# Shaping a minibinder for an archaeal pyruvate synthase

The starting design is a helical, 63-residue minibinder that lays its third helix against pyruvate synthase from Archaea. All structures and binding effects here are computed predictions, not laboratory findings.

Target, possibly a single domain of the enzyme: MLQEITWLGRGGQGGVTGTRLLASSALKEEIEAQSIVFFTAERRGSPVFAFNRVSDSKIKKHSYPSKTDVLMILDPVLLTEDQIQDHLKEGGTLIVNSENDEELRQFSNIAGKIARVDATQIAIELDLTVAGLYVTNTIMLGAFSKAMGYPKITSVETAIKERWPGKVGELNAKGARMGYEKTNIVYEENNAK

Starting design: MKTKEELEKIFKKYFKKDLGLDDDDPKMKMAISLVRKAKSPAEAIFLFENYFDIDFLKIEKNN

The binder's F46 nestles among target residues V130, W164, V168 and N172, while its L47 and Y51 also lean on V130. Alongside, binder E49 and D55 form salt bridges to target R163, and D55 also pairs with target R20. Each mutant is built from, and compared with, the best design so far, called the working design.

## Helix 3 and its neighbours

Suppose we change E to L at position 43, Y to H at 51 and L to Q at 57. Is the binder poorer?

Prediction: Yes, poorer. Y51 originally rests on target R44, V130 and A131, and L57 on target R163. More polar replacements may cover these less well, but the mutant's placement is uncertain.

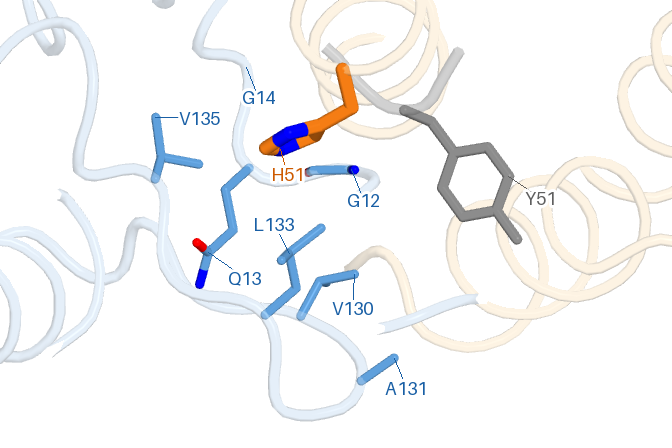
Y to H at position 51 near target V130 and A131, with the old side chain gray, the new orange and target residues blue. Only one of the repeated predictions is pictured each time, with dashes for its possible hydrogen bonds; the text goes by what most predictions agree on, which may be fewer bonds.

Does affinity rise or fall with I to W at position 45, F to I at 46 and N to H at 50?

Prediction: It falls sharply. No reliable pose emerges. Losing the ring beside target W164, or disturbing N50's hydrogen bond to target N137, could be responsible.

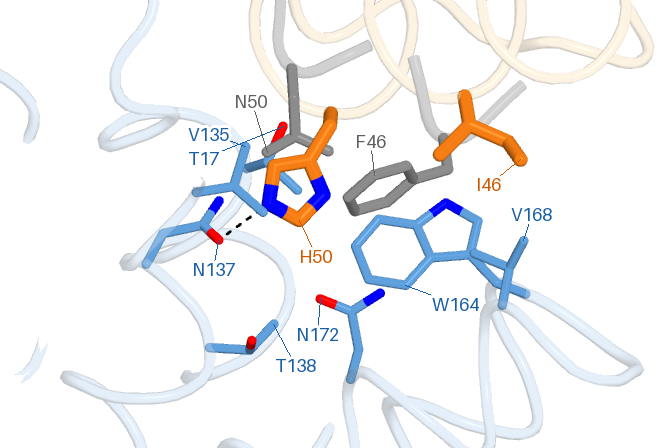
N to H at position 50 and F to I at 46, with target N137 and W164.

Would you keep A to F at position 42, F to W at 46 and F to L at 56?

Prediction: Drop them; binding suffers. W46 reaches further, to target L128, T129 and V135, and hydrogen-bonds to target N172. However, position 42 loses target W164 and binder M1 leaves target P165, so bulk at 42 may offset the gain.

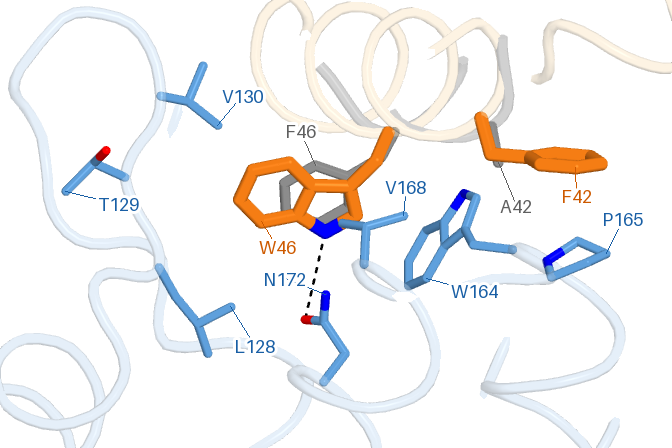
F to W at position 46 and A to F at 42, with target P165 and N172.

Do E to Q at position 49, D to N at 55 and L to Q at 57 make a poorer binder?

Prediction: Yes, far poorer, with no settled pose. Amides preserve the acids' shapes but not their charge, which suggests that the salt bridges to target R20 and R163 matter.

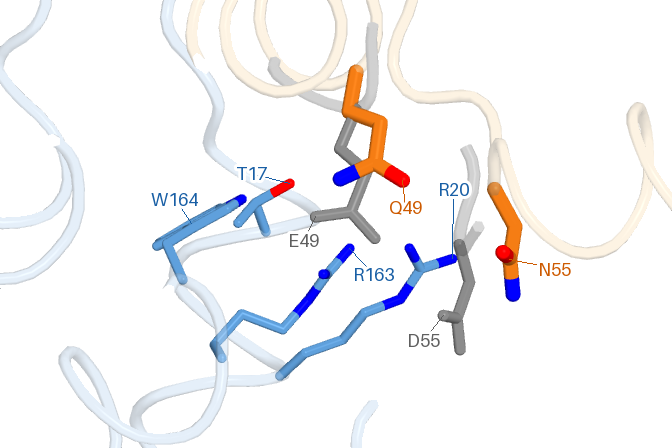
E to Q at position 49 and D to N at 55, with target R20 and R163.

## Around the target's V130 loop

Is affinity gained or lost with F to W at position 46, L to F at 47 and I to V at 54?

Prediction: It is gained, and this becomes the working design. Tryptophan's larger ring adds target L128, T129 and V135 to its contacts and, unlike phenylalanine, can donate a hydrogen bond to target N172. F47 stays on target V130, and V54's backbone bonds to target R20. Helix 2 joins in, laying M30 on target A131 and L34 on V130. No change can claim the credit alone.

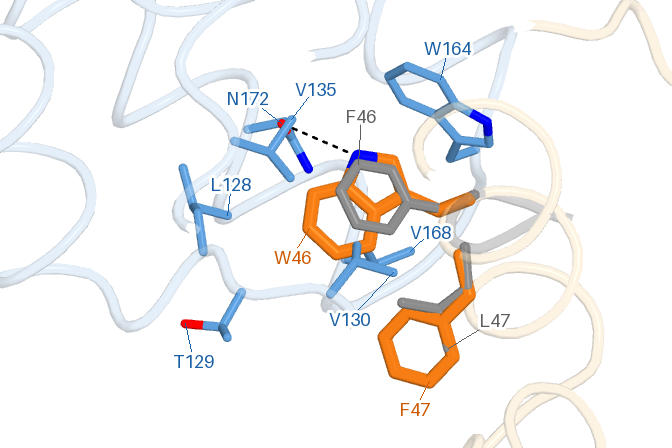
F to W at position 46 and L to F at 47, with target V130 and N172.

Should we keep M to E at position 30, K to G at 39 and F to V at 47?

Prediction: No; binding weakens. E30 only grazes target A131, and V47 offers target V130 a smaller surface, so thinner hydrophobic packing is a plausible cause. Position 39 has no lasting target contact either way.

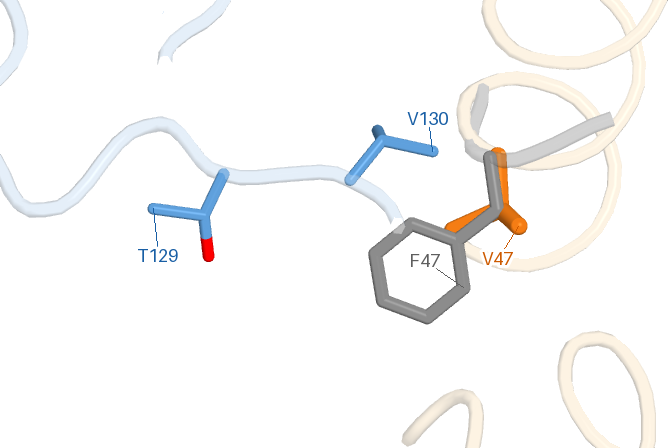
F to V at position 47, with target T129 and V130.

What happens to affinity with A to V at position 44, W to F at 46 and V to I at 54?

Prediction: It drops. Restoring F46 gives up target L128, T129 and the hydrogen bond to N172, while I54 loses the backbone bond to target R20. This supports the earlier changes, although V44, off the interface, may contribute.

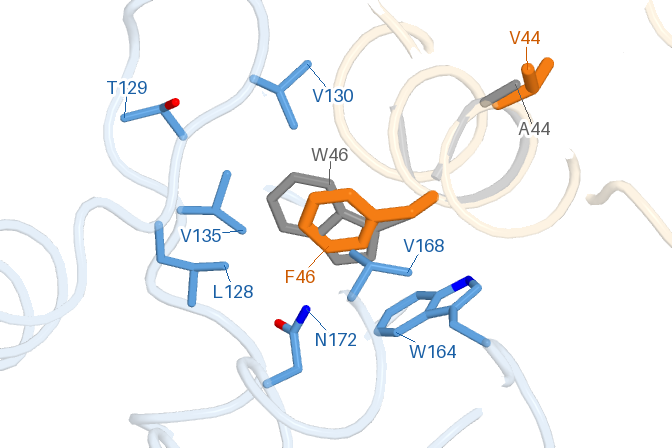
W to F at position 46 and A to V at 44, with target L128 and N172.

Would you keep or drop L to A at position 34, N to Q at 50 and V to I at 54?

Prediction: Drop them; binding suffers badly. Q50 still hydrogen-bonds to target N137, but helix 2 lets go of target V130 and A131, and I54 trades the bond to target R20 for contact with target F39. Those losses may explain the decline.

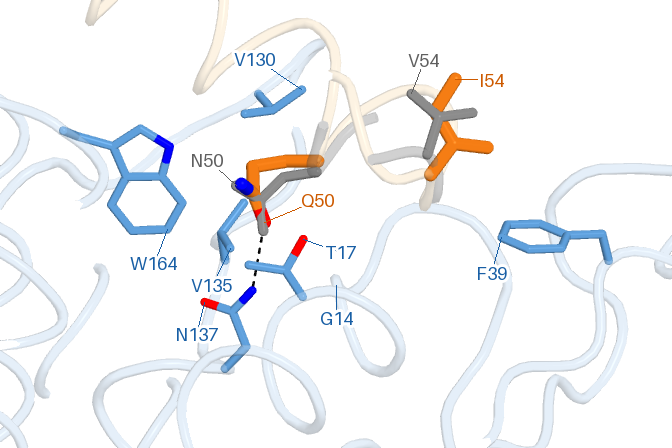
N to Q at position 50 and V to I at 54, with target N137 and F39.

## The acidic patch and nearby rings

Suppose we change M to I at position 1, E to Q at 49 and Y to S at 51. Is binding poorer?

Prediction: Yes, much poorer, and the mutant cannot be placed reliably. Glutamine cannot reproduce E49's salt bridge to target R163, and serine is probably too short to span target R44, V130 and A131 as Y51 does.

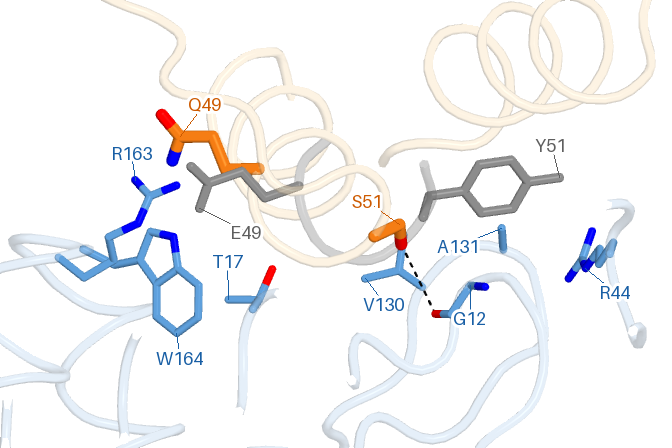
Y to S at position 51 and E to Q at 49, with target R44 and R163.

Do E to W at position 49, Y to Q at 51 and D to W at 53 raise or lower affinity?

Prediction: They lower it greatly. E49 normally sits against target R163 and W164, and D53 against target V16. Tryptophans remove their charge and may crowd both sites, though no dependable pose confirms this.

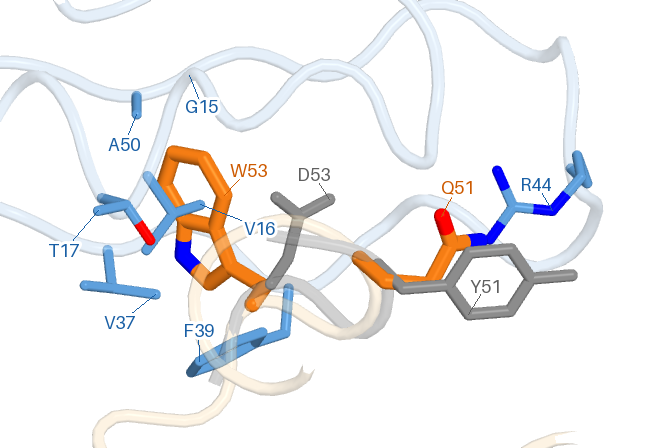
D to W at position 53 and Y to Q at 51, laid onto the working design's pose near target V16 and R44.

Are L to F at position 34, E to R at 49 and D to N at 55 worth keeping?

Prediction: No; binding deteriorates severely. The new contacts are uncertain, but both acids that pair with target R163 are gone, and the incoming arginine may repel it.

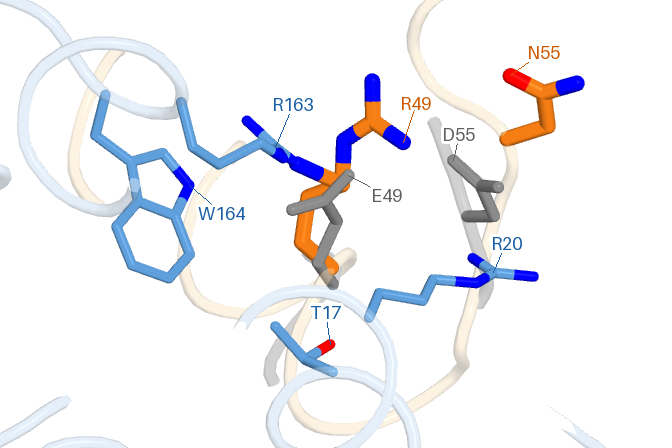
E to R at position 49 and D to N at 55, with target R20 and R163.

With A to I at position 42, F to L at 47 and E to Y at 49, is the binder poorer?

Prediction: Yes, by a wide margin, and its position is unresolved. Tyrosine can hydrogen-bond but lacks the charge to pair with target R163. Altered packing on target P165 and V130 may add to the cost.

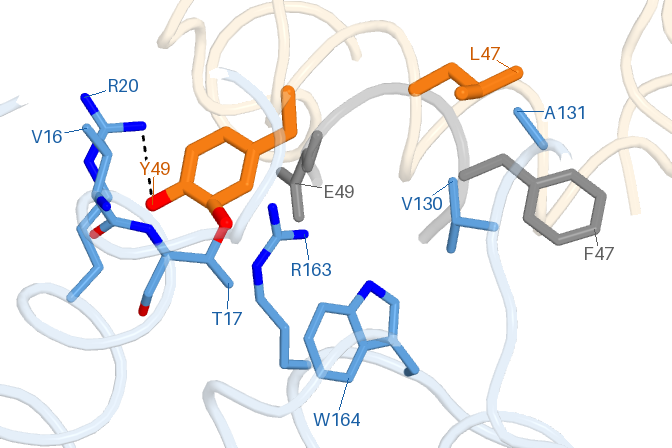
E to Y at position 49 and F to L at 47, with target R163 and V130.

How does affinity respond to W to N at position 46, F to W at 47 and Y to V at 51?

Prediction: It falls steeply. N46 retains only target W164 and V168, and V51 loses tyrosine's hydrogen bonding and packing with target R44. W47 reaches target A131 as well as V130, apparently too little to compensate.

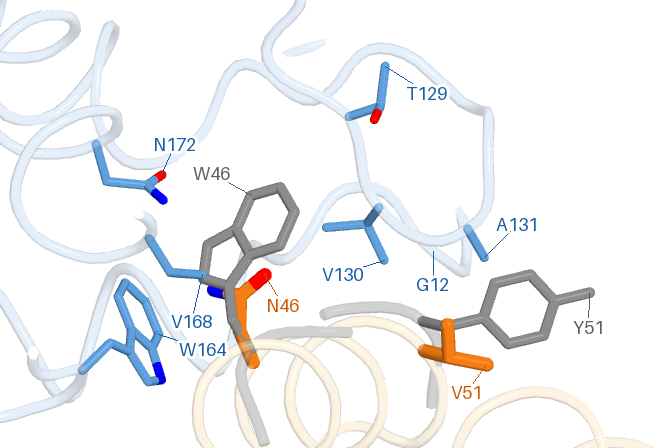
W to N at position 46 and Y to V at 51, with target V130 and W164.

## The rim of the interface

Would you keep M to K at position 30, F to L at 48 and F to Y at 56?

Prediction: Keep them; binding improves, making this the working design. The changed residues' contacts do not explain why: K30 loosens from target A131, L48 has no steady partner, and Y56 merely brushes target R163. Backbone hydrogen bonds appear between binder E49 and target T17, and between binder D53 and target R20, so the binder may sit a little differently.

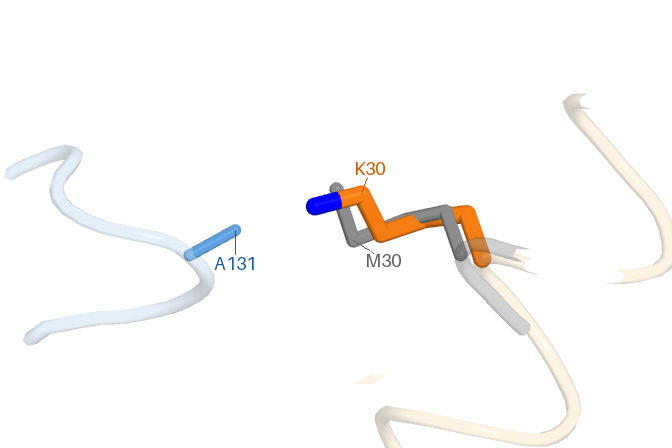
M to K at position 30, with target A131.

Suppose we change K to S at position 30, L to T at 34 and F to Y at 47. Does binding worsen?

Prediction: Yes, greatly. T34 loses target V130, and binder W46 slips off target V135, although Y47 still meets V130. Added hydroxyl groups may suit this greasy patch poorly.

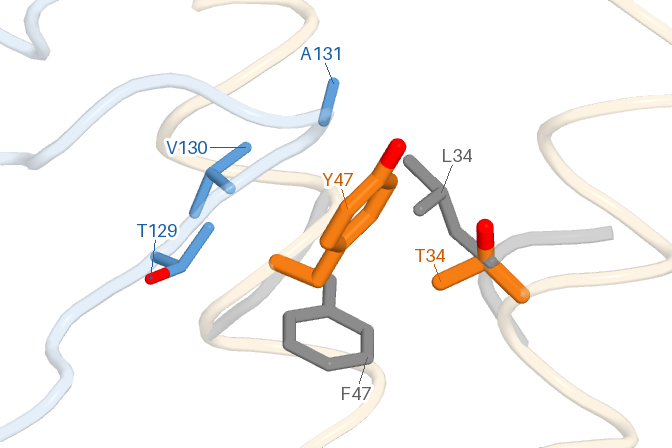
F to Y at position 47 and L to T at 34, with target V130.

Does affinity climb or slip with T to S at position 3, E to K at 5 and K to E at 58?

Prediction: It slips. None of these positions steadily touches the target, before or after. Binder D53 loses its backbone bond to target R20, hinting at an indirect effect, but the cause is unclear.

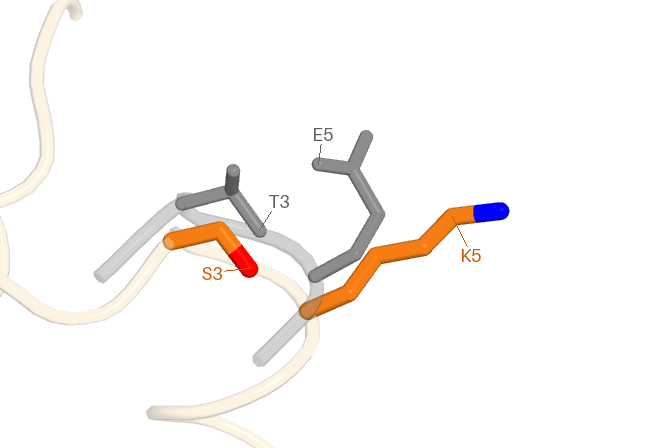
T to S at position 3 and E to K at 5, with no target residue close enough to draw.

Should we keep K to P at position 30, I to V at 45 and L to F at 57?

Prediction: No; binding suffers heavily. F57 still rests on target R163, but the shorter V45 hardly reaches target W164, and the backbone bonds from binder E49 and D53 disappear. Proline may also distort helix 2.

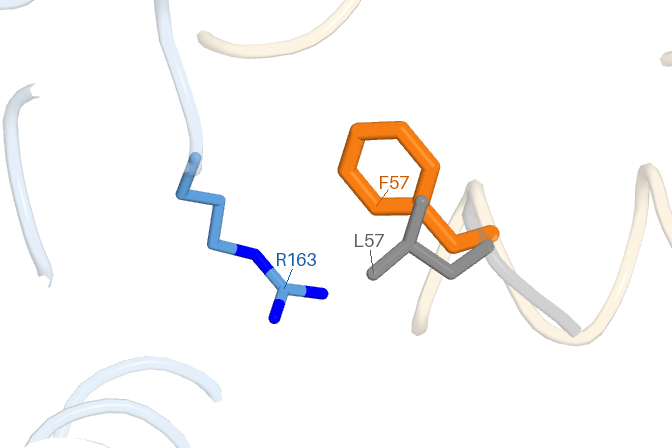
L to F at position 57, with target R163.

## The whole interface

The best design carries M to K at position 30, F to W at 46, L to F at 47, F to L at 48, I to V at 54 and F to Y at 56. It is predicted to bind far better than the start, with a confidently modelled interface.

Final design: MKTKEELEKIFKKYFKKDLGLDDDDPKMKKAISLVRKAKSPAEAIWFLENYFDVDYLKIEKNN

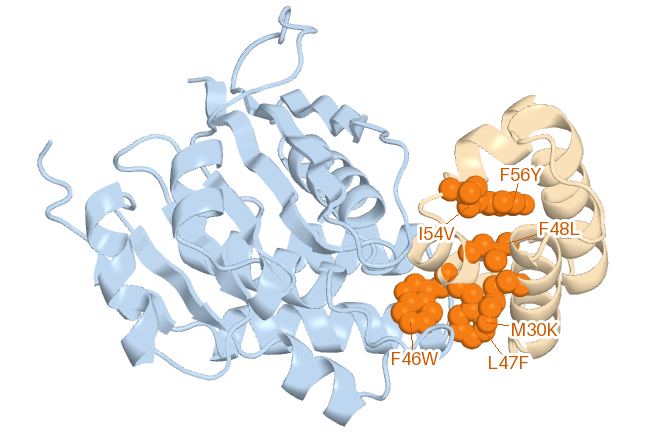
The final complex, with the target pale blue, the binder pale orange and side chains that differ from the start as orange spheres.

What does this target want? Since changes always come in groups, individual preferences are inferences. The predictions favor broad hydrophobic cover around target V130: tryptophan at binder position 46, which also hydrogen-bonds to target N172, supported by the binder's L34, F47 and Y51. They favor keeping the small A42 and hydrophobic I45 against target P165 and W164.

On the polar side, they favor acids at binder positions 49 and 55 facing target R163 and R20, asparagine at 50 for target N137, and a loop whose D53 and V54 offer backbone hydrogen bonds to target R20. They argue against neutralizing or reversing those acids, shrinking the rings at 46 and 51, or putting a small or polar side chain at 34.